# Nanobody substitutions on a helical face of thiamine-monophosphate kinase

The surface that this nanobody covers on thiamine-monophosphate kinase (ThiL) from Prochlorococcus marinus is built mostly from helices, with a few loop residues alongside. It is largely polar, with a tryptophan and a leucine set among lysines, glutamates, histidines and amide side chains.

Target sequence: MLKEENTQEILHDLGEQEILNRLRKYMDYGQIDDDTALIKSYKKELIINTDMLVEDVHFSEITTNPNHIGWKAVATNLSDLACSGLEEVIGITVGLSAPSSTPWSWVDGVYTGIKAALNKFGGKLLGGDCSNGKQKTLCITALGTKGPLNLHRSNARPGDYLITSGPHGLSRLGLSLLLSDPITKSINVPNLLKEHAIKAHQEPQPPIKALQTLLKCKPYAMPWNAAATDSSDGLLEAIESLCRSSNCTAVVDHKNLPKHADWPSGKQWNDWCLEGGEDFELVVSLPPNWAKAWLKAMPCTKAIGRMKEGPAKAMWSNGETIQKAMDTKFEHF

Starting nanobody (VHH) sequence: QLQLVESGGGLVQAGGSLRLSCTASGMEYEMGWFRQGPGKEREFVASISVIAGSTSYADSVKGRFTISRDNAKNTLYLQMNSLKSEDTAVYYCAAVDQLSLREPKEYNYWGKGTRVTVSS

The two are predicted to dock like this:
Amino acid sequence: MLKEENTQEILHDLGEQEILNRLRKYMDYGQIDDDTALIKSYKKELIINTDMLVEDVHFSEITTNPNHIGWKAVATNLSDLACSGLEEVIGITVGLSAPSSTPWSWVDGVYTGIKAALNKFGGKLLGGDCSNGKQKTLCITALGTKGPLNLHRSNARPGDYLITSGPHGLSRLGLSLLLSDPITKSINVPNLLKEHAIKAHQEPQPPIKALQTLLKCKPYAMPWNAAATDSSDGLLEAIESLCRSSNCTAVVDHKNLPKHADWPSGKQWNDWCLEGGEDFELVVSLPPNWAKAWLKAMPCTKAIGRMKEGPAKAMWSNGETIQKAMDTKFEHF
Amino acid sequence: QLQLVESGGGLVQAGGSLRLSCTASGMEYEMGWFRQGPGKEREFVASISVIAGSTSYADSVKGRFTISRDNAKNTLYLQMNSLKSEDTAVYYCAAVDQLSLREPKEYNYWGKGTRVTVSS
């Protein structure tokens, strides 16, 4: 059982020195005392990513506990690195801003979640900073080595298969269940699906296994290039991003939407699958022989459509442009 | 390659308690307990992810059994209280490196099992 800190201990009363002393257990010996982390030279290219998680934008007390927040912050960064062909996680830095009234148990929970993700996926906590601020905010920068796949949104070509690494919409359903959204009460959602959806929302999985399998199944004669992006901002946005960057049309079949096995029928559920967000799957455009190999090697993958010559947009197989149906919240300004 | 070793099984009277342990040689994302009663198929009991507090239980054991894990020791626990004769089974520790369903076929690694017998 996780030992919970007394909520009466707040950051104001502890002060910076005691906070740093308590954070030592999450870092390698001596690292907290240095202003910088030494990164030894690598023979490989390095990749780096920064993401912010902001209270009431990316998480809330209602939907997540501190461990979930720490885990999600790392997973979000690693999903971006995976889409660039991550080989090995070197480490992360953590910027934390929170009100002085914040309980230590909240901070300790966040770092416990961060450490759990690093233990699972690799890398070290290299350093960071804590500051007083009005709104709880995490800023994580992640560093890794780049592997041999040249993944870029611009690498899609006419004739490619469009493939997802897993089902979509689960995180959005999980969010609605956690918020007790009336829509989820009006439809009989199977209990097992509810459980999976909540877990997908609170414990997102970066697509590292999907990336590793994609590498292993590459046919010998194929170049190392493929088009990829993640679906953190939604499946439709991922598809449109591939189209824009590659100057290609994506043709998607309704029947092939990447749904969970128990996913309900109907427009609402199709809209969540397309636009729900925070699913953290790979969306990949591959030449046919590589696509067939990946689909066979990893059963959770699904061919959802084809890339073809044409304007940069996503279309249904009947020729209609896929139109956004949901009000989405990824505009910060 | 992952090694899972269960311990803690034994004979216990109905209403009693027993604590099972499973030592793992590594850390997988999802770990769980399954059981197989006489003449029955292997069934889900409980699971826990690498993130503390993320647990799932079969309806037949909710409120009576508690799963926990110690990631530092790579050890999985099942605290079984208010035991019933129908809890008599061989209990298996299992693991998989992904989000899992409750189906045995989705778990990649299994222990050899530990026997629990609940006498009336």

Residues are numbered sequentially along each chain, with no antibody numbering scheme. The target site spans three stretches: N65 to W71, T112 to K120, and L192 to Q205. Nothing here was measured; every structure and every effect on binding is a prediction.

Each candidate was made from the best design so far and compared with it, beginning with the starting nanobody.

## 1. D97Y

The first candidate carried D97Y in the binder's CDR3 loop, and its predicted binding was stronger than that of the starting design. The start could not be placed reliably on the target, whereas Y97 rested against target K120 and K209 and made a backbone hydrogen bond with K120. An aromatic ring can lie along the hydrocarbon part of a lysine, which may explain the gain. D97Y was kept.

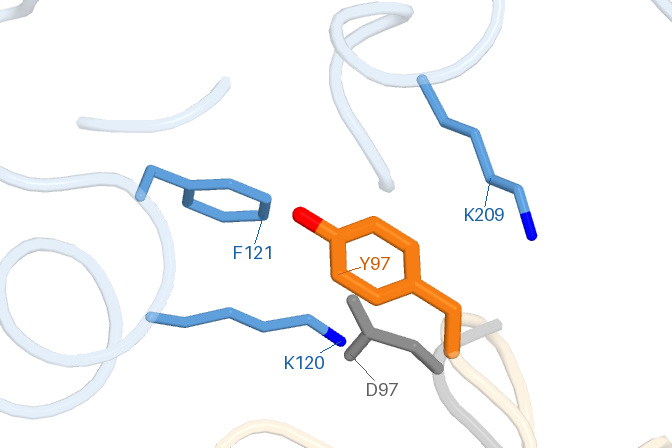
D97Y near target K120, F121 and K209, with the old side chain in gray, the new one in orange and target residues in blue. Dashes in these pictures mark polar contacts in a single prediction; a bond that most other predictions lack is treated as absent in the text.

## 2. Y97S

The Y97S variant was predicted to lose much of its affinity. With serine replacing the ring that had touched target K120 and K209, no dependable binding arrangement emerged. Serine also has a hydroxyl, so tyrosine's advantage probably lay in its broad packing surface. Y97 stayed.

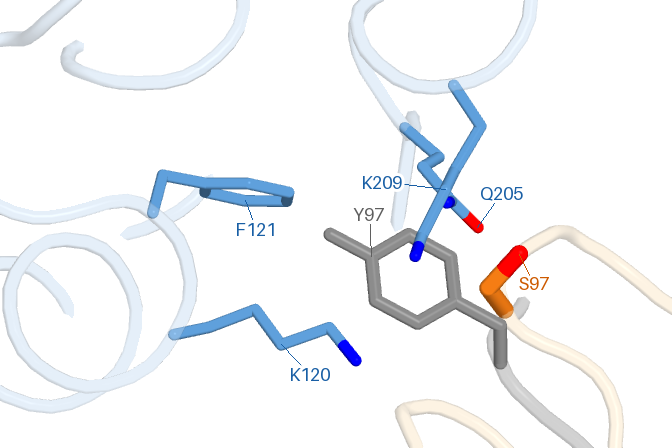
Y97S with target K120, F121, Q205 and K209.

## 3. E30S+V50E+L99T

With one substitution in each CDR, E30S+V50E+L99T seemed in the prediction to bind about as strongly as the best design so far. Binder E30 had formed a salt bridge with target K120 while sitting near the like-charged E203; S30 made no steady contact. Binder E50 kept valine's contact with target W71 and took over the bridge to K120. Binder T99 still touched target K199 but lost A200 and Q205.

Elsewhere, binder S54 gained a hydrogen bond to target E203, binder R102 reached target L192, and binder A52 lost its backbone bond to target N67. Gains and losses may have cancelled, and none of these substitutions was kept.

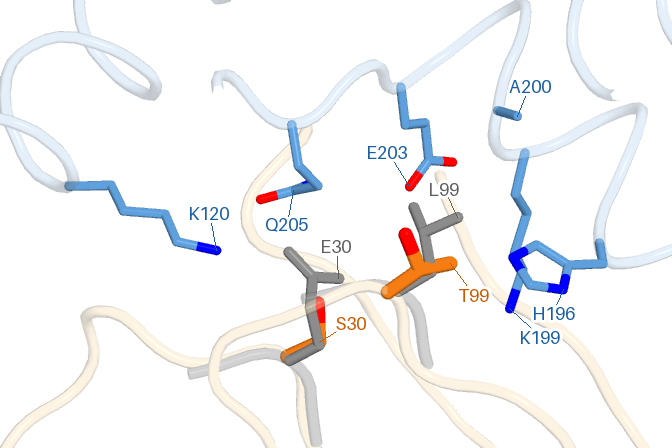
L99T and E30S with target K120, H196, K199, A200, E203 and Q205.

## 4. Y97E

Next came Y97E, whose computed binding was far weaker than that of the best design so far. Glutamate might look like a natural partner for target K120 and K209, yet the nanobody no longer had a convincing placement. Together with the aspartate and serine results, this suggested that position 97 gained more from packing against the lysines than from matching their charge. Tyrosine was retained.

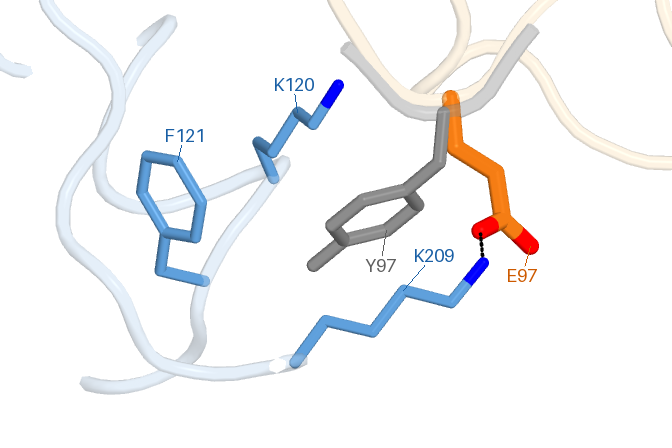
Y97E with target K120, F121 and K209.

## 5. L101I

The CDR3 substitution L101I was predicted to cost a great deal of affinity. Binder L101 had lain against target E195 and H196, but the isoleucine variant yielded no trustworthy complex. Isoleucine is the same size as leucine and branches closer to the backbone, so the likely problem was shape. The candidate was dropped.

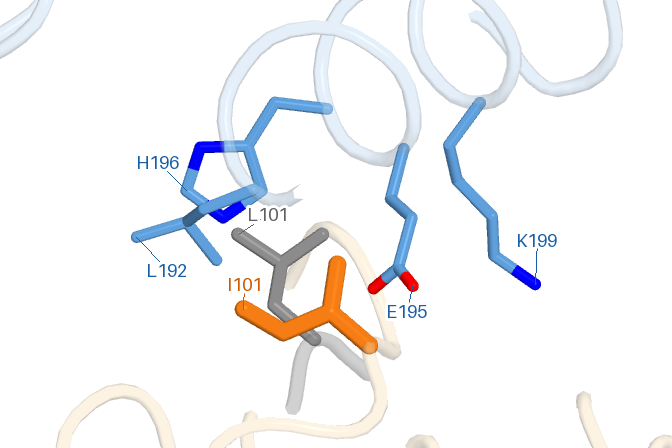
L101I with target L192, E195, H196 and K199.

## 6. S49G

As modelled, S49G in CDR2 appeared to bind far less strongly than the best design so far. Binder S49 had hydrogen-bonded to target E203, and with glycine the nanobody's position became uncertain. Losing the hydroxyl, loosening the backbone, or both could have been responsible. S49 remained.

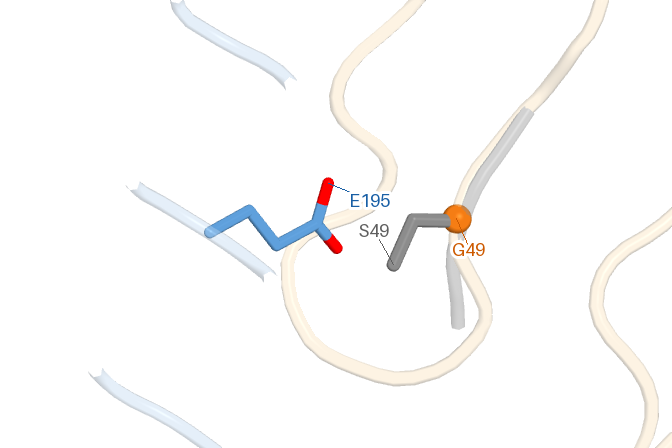
S49G with target E195, the old binder laid onto the new pose.

## 7. E30D+I51T+A52G

This candidate combined E30D+I51T+A52G across CDR1 and CDR2, and its predicted binding was stronger than that of the best design so far. The nanobody shifted on the target. Its shorter D30 formed a salt bridge with target K199 in place of K120, though it remained near E203.

Binder I51 had touched target N67, H68, W71 and E203. T51 exchanged H68 for G113 and added a hydrogen bond to E203 and a backbone bond to N67. Binder G52 only grazed N67, losing alanine's backbone bond there, while neighbouring G53 gained one to target N65. In CDR3, L99 traded target A200 for H196, Y97 left target K209, and S100 lost its backbone bond to target K199.

Threonine's ability both to pack and to hydrogen-bond plausibly suited this partly polar spot, but the gain could not be assigned to any one substitution. All three were carried forward.

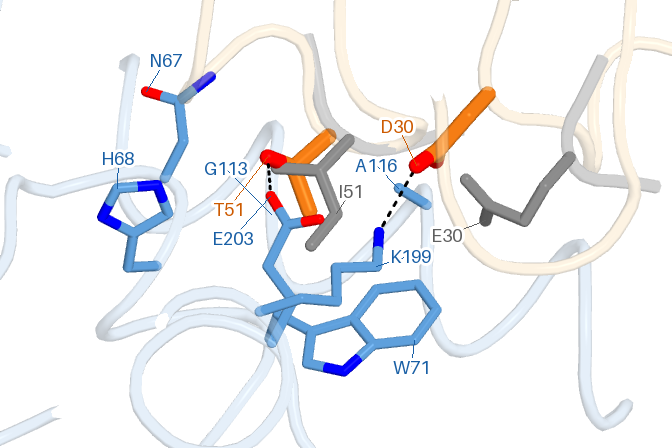
I51T and E30D with target N67, H68, W71, G113, A116, K199 and E203.

## 8. T51Q

The T51Q variant showed a steep drop in predicted affinity. Binder T51 had fitted among target N67, W71, G113 and E203, whereas the glutamine variant had no well-defined position. Glutamine can also hydrogen-bond, but it may have been too long and flexible for this space. T51 was kept.

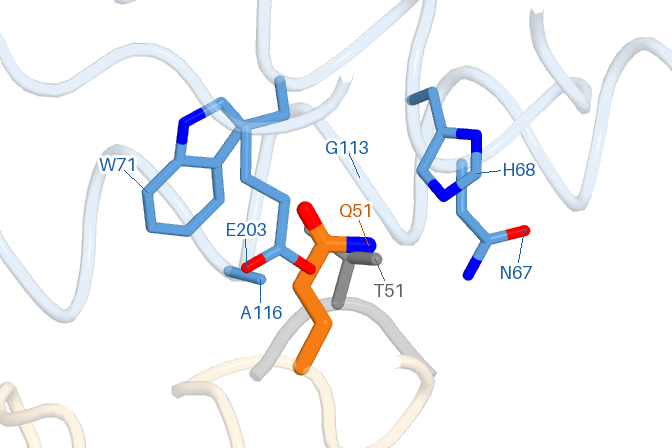
T51Q with target N67, H68, W71, G113, A116 and E203.

## 9. D30N

In the prediction, D30N seemed to bind much more weakly than the best design so far. Asparagine removed the charge that had paired with target K199, and no reliable complex resulted. That attraction apparently outweighed any repulsion from target E203. Neutral S30 had been tolerated in candidate 3, but before the shift and alongside a new acid at binder position 50. D30 stayed.

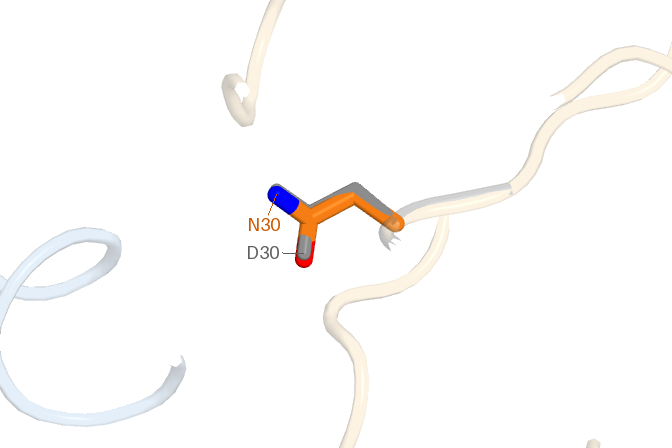
D30N, the old binder laid onto the new pose, with no target residue close enough to be drawn.

## 10. G53S

For G53S in CDR2, computed binding was far weaker than that of the best design so far. Binder G53 had made a backbone hydrogen bond with target N65; with serine, the interface could not be modelled with confidence. Glycine can adopt backbone angles that are difficult for other residues, and this loop may have needed them. The substitution was discarded.

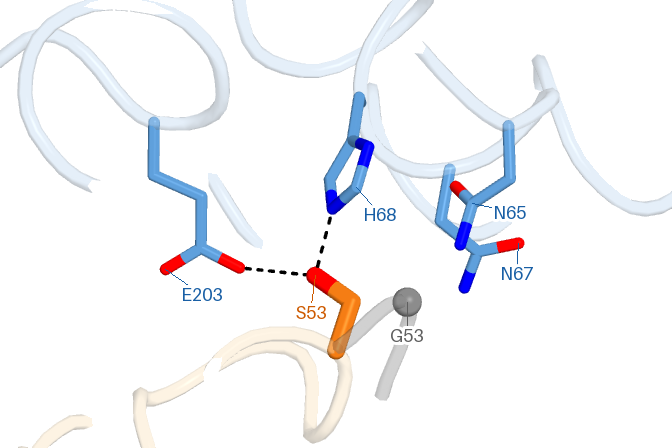
G53S with target N65, N67, H68 and E203.

## 11. T51I+G52A+L101I

The T51I+G52A+L101I variant was predicted to give up a large amount of affinity. The nanobody shifted again. Its I51 regained target H68 but lacked threonine's hydrogen bonds, A52 recovered the backbone bond to target N67, and I101 touched target L192 and H196 where leucine had touched L192 and E195.

Binder D30 lost its salt bridge to target K199, G53 its bond to target N65, and L99 its contact with target H196. New contacts from binder S54, Y97 and L99 to target E203, K209 and Q205, respectively, evidently did not compensate. Because L101I had already fared badly alone, the loss could not be pinned on the two reversions. The set was rejected.

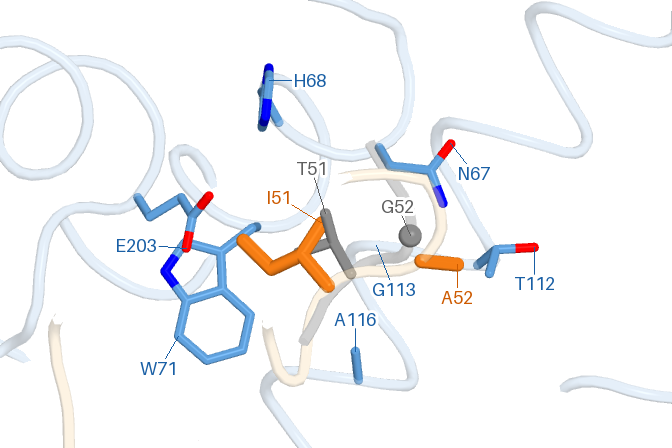
T51I and G52A with target N67, H68, W71, T112, G113, A116 and E203.

## 12. S49T

The modelled S49T variant appeared to bind far less tightly than the best design so far. Threonine retained a hydroxyl like the one serine had offered target E203, yet no credible placement was found. The contacts did not explain this, although the extra methyl may have crowded the loop. Serine was retained.

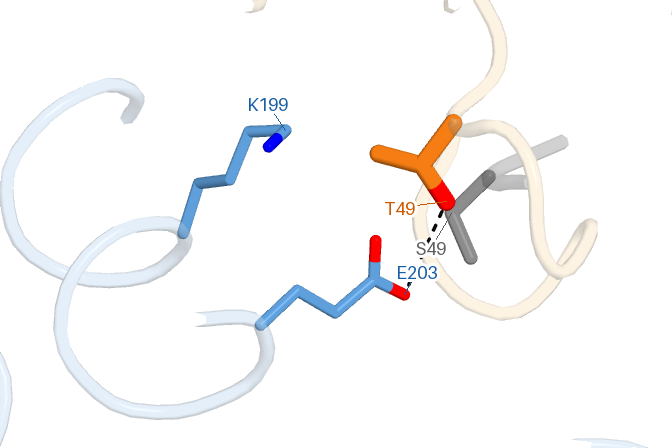
S49T with target K199 and E203.

## 13. S56K

Here the substitution was S56K, at the far end of CDR2, and predicted binding was far stronger than that of the best design so far. Binder S56 had made no lasting contact with the target. K56 formed a salt bridge with target E195, and binder L99 also gained contact with that glutamate. Lysine's length and positive charge probably let it engage an acid that serine could not reach. S56K was carried forward.

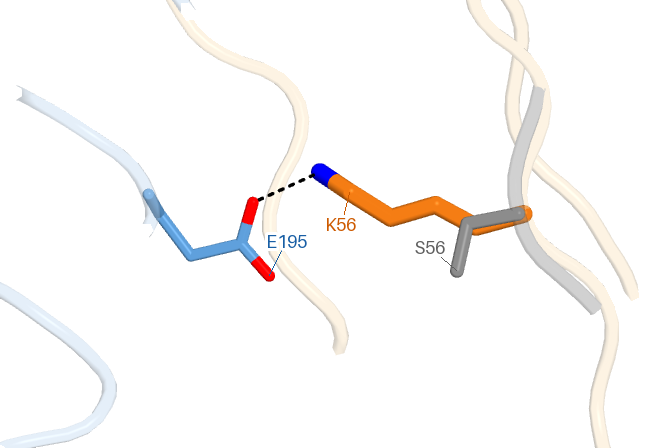
S56K with target E195.

## 14. G52Q

The G52Q variant was expected to suffer a large loss of affinity. Binder G52 had only brushed target N67, yet glutamine there left the nanobody without a clear binding position. So slight a contact could hardly explain the result; the loop may have needed a small residue for clearance or flexibility. G52 stayed.

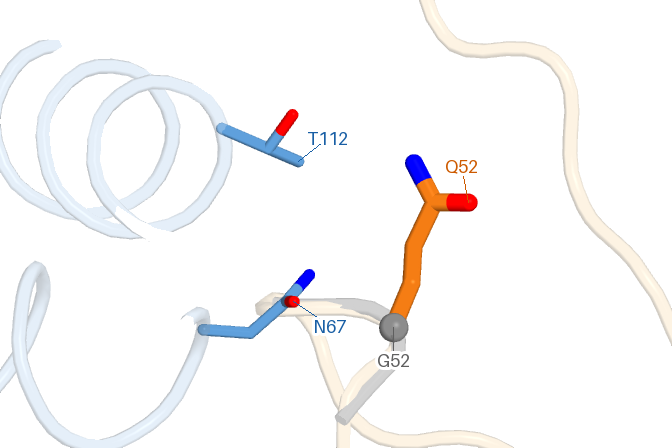
G52Q with target N67 and T112.

## The resulting design

The best design overall was candidate 13, carrying E30D+I51T+A52G+S56K+D97Y. It was predicted to bind far more strongly than the start, and its interface was modelled with confidence.

Final sequence: QLQLVESGGGLVQAGGSLRLSCTASGMEYDMGWFRQGPGKEREFVASISVTGGSTKYADSVKGRFTISRDNAKNTLYLQMNSLKSEDTAVYYCAAVYQLSLREPKEYNYWGKGTRVTVSS

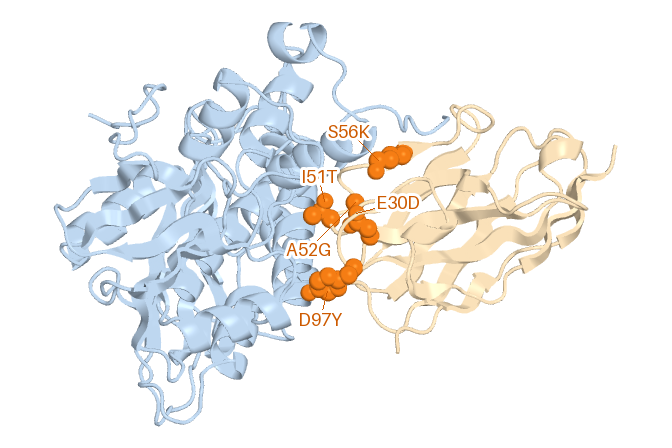
The whole final complex, with the target in pale blue, the binder in pale orange and side chains that differ from the start as orange spheres.

## What this target wants from a binder

The predictions favored complementary charges along one target helix: binder K56 opposite target E195, and binder D30 opposite target K199. Beside target K120, however, they favored tyrosine at binder position 97 over serine or either acid. Binder leucines 99 and 101 supplied packing, between them covering target L192, E195, H196 and K199.

In CDR2, the favored residues were small. Binder S49 and T51 hydrogen-bonded to target E203, V50 and T51 lay against target W71, and S54 bonded to target H68 and Q202. Glycines at binder positions 52 and 53 sat by target N67 and N65.

The predictions argued against glutamine at binder position 51 or 52, serine at 53, and glycine at 49. They also disfavored S49T, D30N and L101I, so on this surface even a conservative substitution should not be assumed harmless.